# Nanobody variants against a chemosensory protein

The target is a chemosensory protein from Ditrysia.

Target sequence: MKFIIVLALVAVALARPDDSHYDSKYDDFNVDEIIGNERLLKAYAHCFIGDGKCTPEGNDFKKWIPESTASSCGKCTPKQKILVAKTIKAIQTKLPTEYETLNKQIDPEGKYGDDLQKFLSEFGN

Starting nanobody, numbered sequentially along the chain: DVQLVESGGGLVQPGGSLRLSCAASGFTSSIDSMGWFRQAPGKEREFIGAIIIDDNYPFYAVSEKGRFTISRDNSKNTLYLQMNSLRPEDTAVYYCAAAEGVGPTDEYFYYWGQGTLVTVSS

Predicted complex (target, then binder):
């Protein structure tokens, strides 16, 4: 009985996600597919805003956005920085109304605008 | 009324290929996309992918790894699912569905076929 409990606790501890980065299962996310169609991009943008339906992965990205805005994606893997930057830049250029809504929700005082622009310039190409 | 009829399911060996068809009729102008879902025994229904009808633009579940291809023949109003490199874990009932709107969740899909069984076994 004690052995089974110890094994369960060890398994939970060994399976614990890396707190230094977001889950790497999203590194293979096909962002180019999503940004390649404006209607599909809009569905994701409204998920992030909160007035549209989210996939499970969309809900995870939605949680990252406030933290990443404050840290210039500090917890992102290198691939995730590209994914996030490409998505935000596509929303900014193709969906300016949704971008304005989202930006006002996340950064209403404009504290991170310069840092965000640097991030998009570096990773959103 | 909207009707969706899947066909092409059956028994196939591991490593094999199969093409599913979904004949659609009764579509209104409010139908924006068609998609494929599957449900294995004892599991929740899983999104595979969909196609946006207007521009024939396919998109896939994040978990999809490129073995499956969705296409549509506009002249026949028929959706296809090409499945390659099939594995026993692909055994499921495969459903065709149609949505009002564009989005990657089953909450967009209001119209459903009866399903076609695919069994991958030696």

All structures and effects on binding described here are computed, not measured.

## CDR3 beside target R39, L40 and K53

Mutant 1 changes the binder from V to Y at position 102 and Y to D at position 108. V102 rests against target R39 and L40, and Y108 against target K53. The pair ranks far lower than the start, which remains the current lead. No reliable binding pose emerges, so contacts cannot show which replacement is responsible.

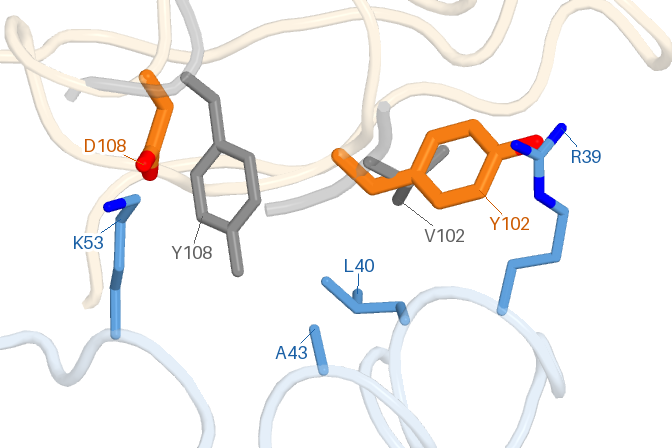
V to Y at 102 and Y to D at 108 are overlaid on the earlier pose, with old side chains gray, new ones orange and target R39, L40, A43 and K53 blue. Here and below, any dashes link polar atoms that lie close in one sampled model; only those that persist from model to model count as bonds in the text.

Mutant 2 combines E to D at position 107 with Y to D at position 108. Both original residues lie against target K53. This is expected to enhance affinity, and it becomes the current lead. D107 keeps its contact, while D108 forms a salt bridge with K53. Pairing a carboxylate with the positive lysine plausibly explains the gain. It also suggests that the bulky tyrosine at 102 is the problem in mutant 1.

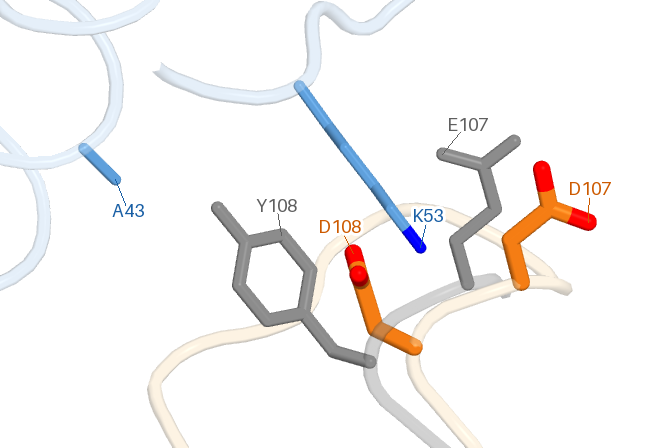
E to D at 107 and Y to D at 108 appear with target A43 and K53.

## The loops around target E33 to L40

Mutant 3 carries D to S at position 55 and F to N at position 59. In the binder's CDR2, D55 hydrogen-bonds to target N37, and F59 sits against target E33 and L40. The mutant is expected to be a much weaker binder and cannot be placed with confidence. Serine may be too short to reach N37, and asparagine would cover a leucine poorly.

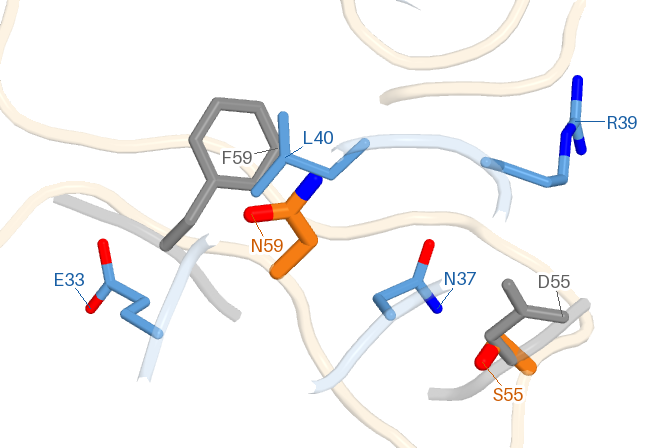
D to S at 55 and F to N at 59 are overlaid on the earlier pose near target E33, N37, R39 and L40.

Mutant 4 has Y to F at position 57 and D to E at positions 107 and 108. Y57 hydrogen-bonds to the backbone of target E33 and lies along E33, G36 and N37, while both aspartates meet target K53. It is far inferior by the score, with no dependable pose. Phenylalanine lacks tyrosine's hydrogen-bonding hydroxyl, a possible cause, though the CDR3 replacements are not separated from it.

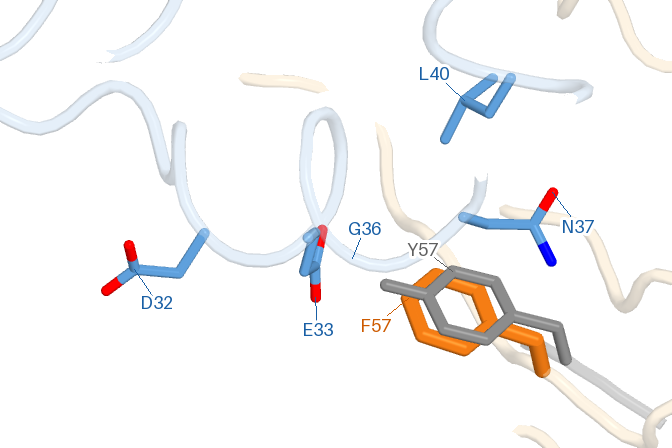
Y to F at 57 is shown among target D32, E33, G36, N37 and L40.

Mutant 5 takes D to E at position 32, in CDR1, and I to F at position 52, in CDR2. Binder D32 forms a salt bridge with target R39, and I52 only grazes target N37, R39 and L40. The combination is expected to reduce affinity sharply. Its placement is uncertain, but an aromatic ring may crowd the space that isoleucine occupies.

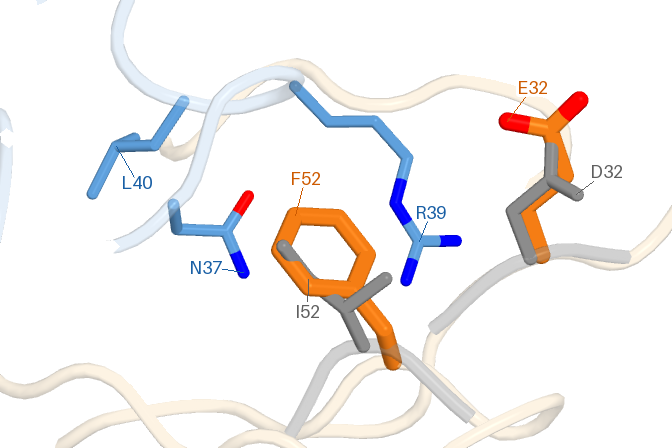
D to E at 32 and I to F at 52 appear beside target N37, R39 and L40.

Mutant 6 introduces V to W at position 102 and D to E at position 106, both in CDR3. V102 touches target R39 and L40, whereas D106 has no consistent partner. It ranks far below the current lead and yields no trustworthy pose. Both aromatic replacements at 102 accompany a large drop, suggesting limited room, although neither is tested alone.

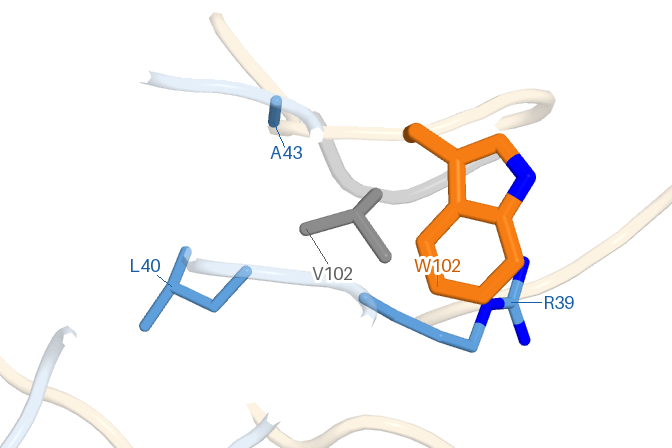
V to W at 102 is overlaid on the earlier pose with target R39, L40 and A43.

Mutant 7 makes F to Q at position 59 and D to I at positions 107 and 108. F59 contacts target E33 and L40, D107 touches target K53, and D108 pairs with that lysine's charge. A much weaker binder is expected. The modelled nanobody sits differently: Q59 and I107 touch target I4, Q59 also hydrogen-bonds to its backbone, and I108 meets target L40. Removing both an aromatic contact and a charge pair probably undermines the original arrangement.

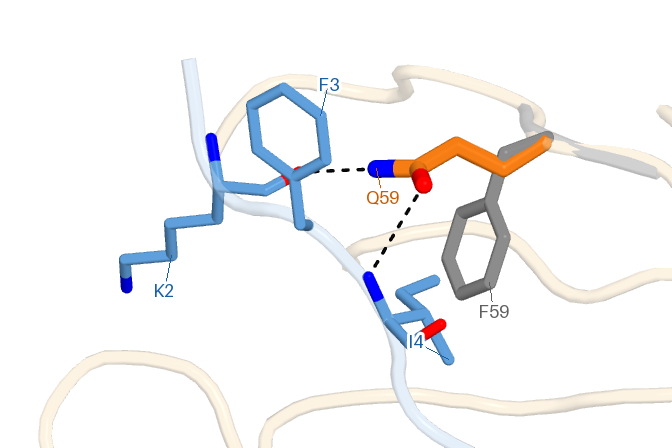
F to Q at 59 is shown near target K2, F3 and I4, with the old binder overlaid on the new pose.

Mutant 8 pairs I to V at position 52 with Y to F at position 57. I52 brushes target N37, R39 and L40, and Y57 bonds to the target E33 backbone. By the score it is greatly inferior, and no pose is convincing. Each replacement trims just one small group, and the missing hydroxyl, shared with mutant 4, is the likelier cause.

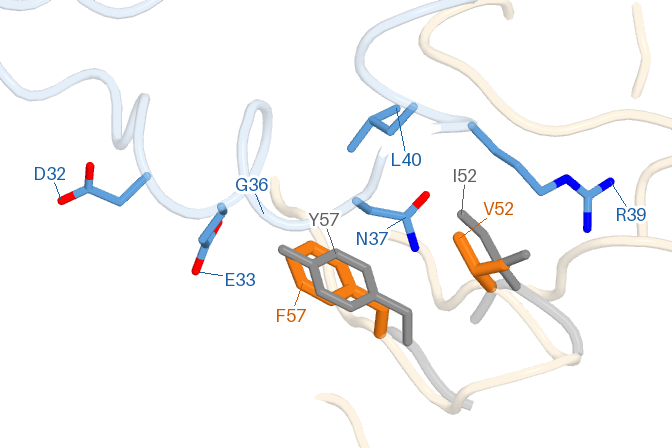
I to V at 52 and Y to F at 57 appear with target E33, G36, N37, R39 and L40.

Mutant 9 has D to E at position 55, Y to T at position 57 and F to A at position 59. Together the old residues cover target E33, G36, N37 and L40. Affinity is expected to fall steeply. There is no reliable pose to inspect, but losing both rings would strip away much of CDR2's contact surface.

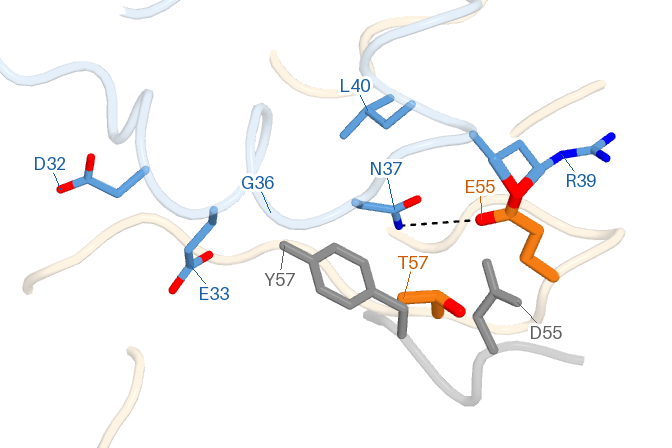
D to E at 55 and Y to T at 57 are drawn with target E33, G36, N37, R39 and L40.

Mutant 10 carries D to E at positions 32 and 55, plus I to L at position 53. Binder D32 pairs with target R39, D55 bonds to target N37, and I53 makes no lasting contact. It ranks about level with the current lead and is not carried forward. Both glutamates preserve those interactions, L53 still lacks a partner, and binder E55 and D54 add salt bridges to R39 without evident benefit. The longer acids seem tolerated, which points toward the other replacements in mutants 5 and 9.

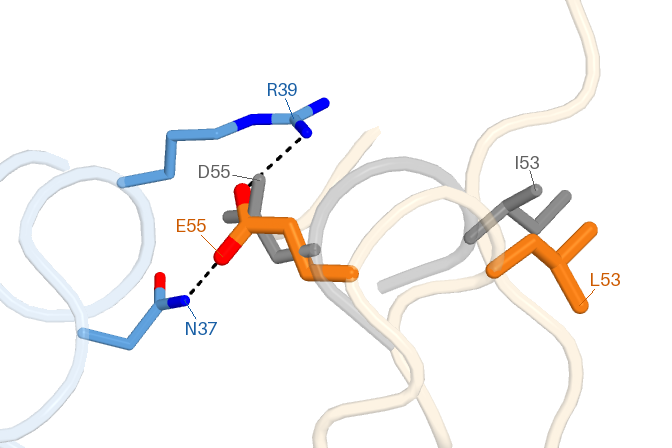
D to E at 55 and I to L at 53 are shown with target N37 and R39.

Mutant 11 changes D to N at position 55 and P to D at position 58. D55 hydrogen-bonds to target N37, and P58 lightly touches target E33. It ranks much lower, and its pose is unresolved. Possible causes include losing a negative charge near target R39, adding one near E33, or loosening a loop that proline stiffens.

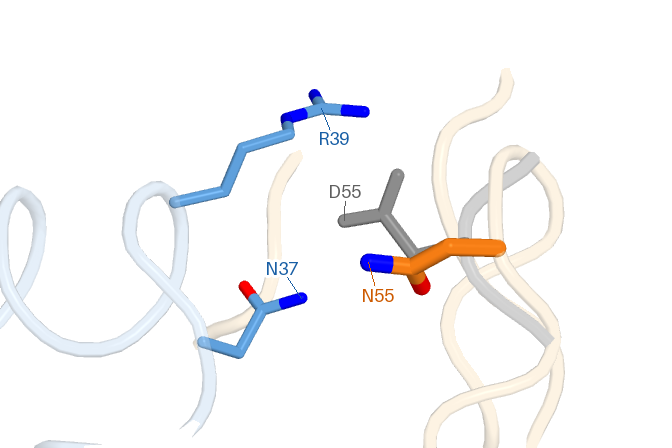
D to N at 55 is overlaid on the earlier pose beside target N37 and R39.

## CDR3 near target Y44 and K53, and CDR1 at R39

Mutant 12 brings P to L at position 104 and D to E at position 107. P104 leans on target T55, and D107 on target K53. It is expected to be a stronger binder and replaces mutant 2 as the current lead. L104 nestles against target A43 and Y44, and E107 forms a salt bridge with K53, although binder T105 loses its contact with T55. Hydrophobic contact with the helix and glutamate's longer reach may both contribute.

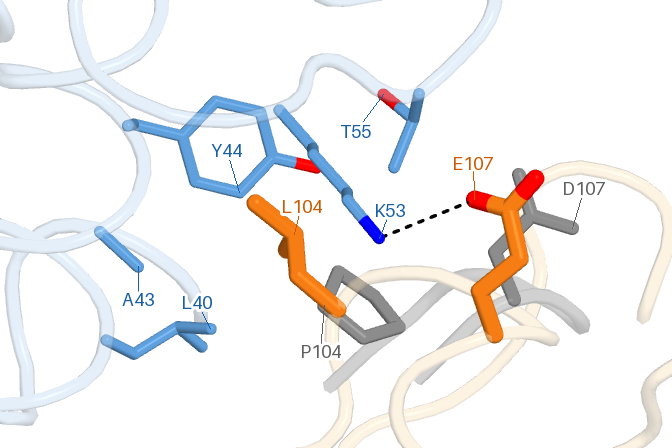
P to L at 104 and D to E at 107 appear with target L40, A43, Y44, K53 and T55.

Mutant 13 makes D to E at positions 32 and 108, and F to Y at position 109. Binder D32 pairs with target R39, D108 now only skims target K53, and F109 has no steady partner. It is superior by the score, so all three replacements enter the current lead. E32 retains the salt bridge, while E108 and Y109 make no consistent target contact. The contacts do not explain this gain.

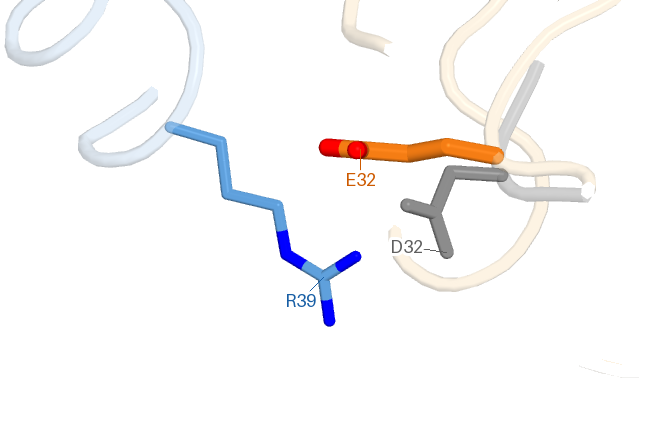
D to E at binder position 32 is shown beside target R39.

## CDR2 at target E33, N37 and R39

Mutant 14 has D to Q at positions 54 and 55. In the current lead both aspartates form salt bridges with target R39, and D55 also bonds to target N37. The replacements are expected to reduce affinity. Q54 has no stable partner, and Q55 scarcely reaches N37 or R39. Elsewhere, binder K65 gains a salt bridge with target D28, and binder T105 loses contact with target K53. Neutral amides probably suit the arginine less well than acids do.

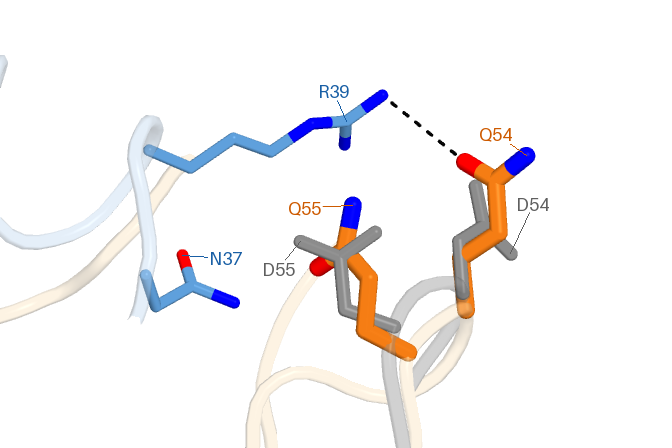
D to Q at 54 and 55 is drawn with target N37 and R39.

Mutant 15 combines D to E at position 55 with Y to F at position 57. D55 engages target N37 and R39, while Y57 lies along target E33, G36 and N37 and bonds to the E33 backbone. It ranks far lower. E55 keeps its polar interactions and F57 its ring contacts, but the backbone hydrogen bond disappears, as does binder I52's contact with R39. Since E55 appears tolerated in mutant 10, the missing hydroxyl is the likeliest explanation.

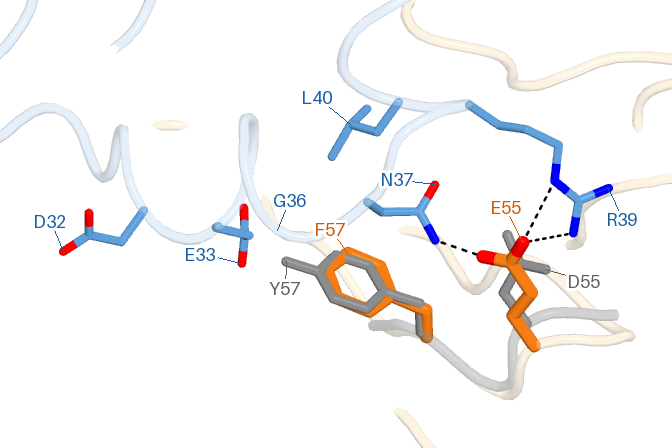
D to E at 55 and Y to F at 57 are shown with target D32, E33, G36, N37, R39 and L40.

## What this target wants from a binder

Mutant 13 is the best design overall and ranks far higher than the start, with a moderately confident predicted interface. It differs from the start by D to E at position 32, P to L at position 104, Y to E at position 108 and F to Y at position 109.

Its sequence: DVQLVESGGGLVQPGGSLRLSCAASGFTSSIESMGWFRQAPGKEREFIGAIIIDDNYPFYAVSEKGRFTISRDNSKNTLYLQMNSLRPEDTAVYYCAAAEGVGLTDEEYYYWGQGTLVTVSS

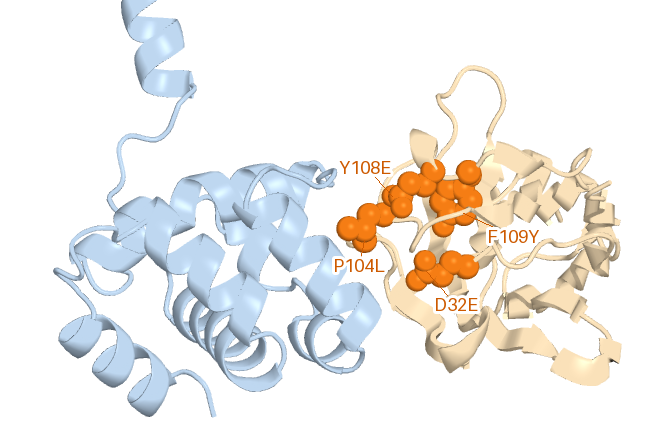
The whole complex shows the target in pale blue and the binder in pale orange, with side chains that differ from the start as orange spheres.

The predictions favor acidic side chains facing the target's positive charges: binder positions 32, 54 and 55 around target R39, and 107 or 108 within reach of target K53. They favor tyrosine at binder 57 for its hydrogen bond to the target E33 backbone, and phenylalanine at 59 against target E33 and L40. In CDR3, the preferred design has a compact valine at 102 and a leucine at 104 against target A43 and Y44.

The predictions argue against removing the hydroxyl at binder 57, putting small or polar residues at 59, introducing aromatic rings at 52 or 102, and neutralizing 54 and 55. Every mutant carries several replacements, so these preferences for individual positions remain inferences.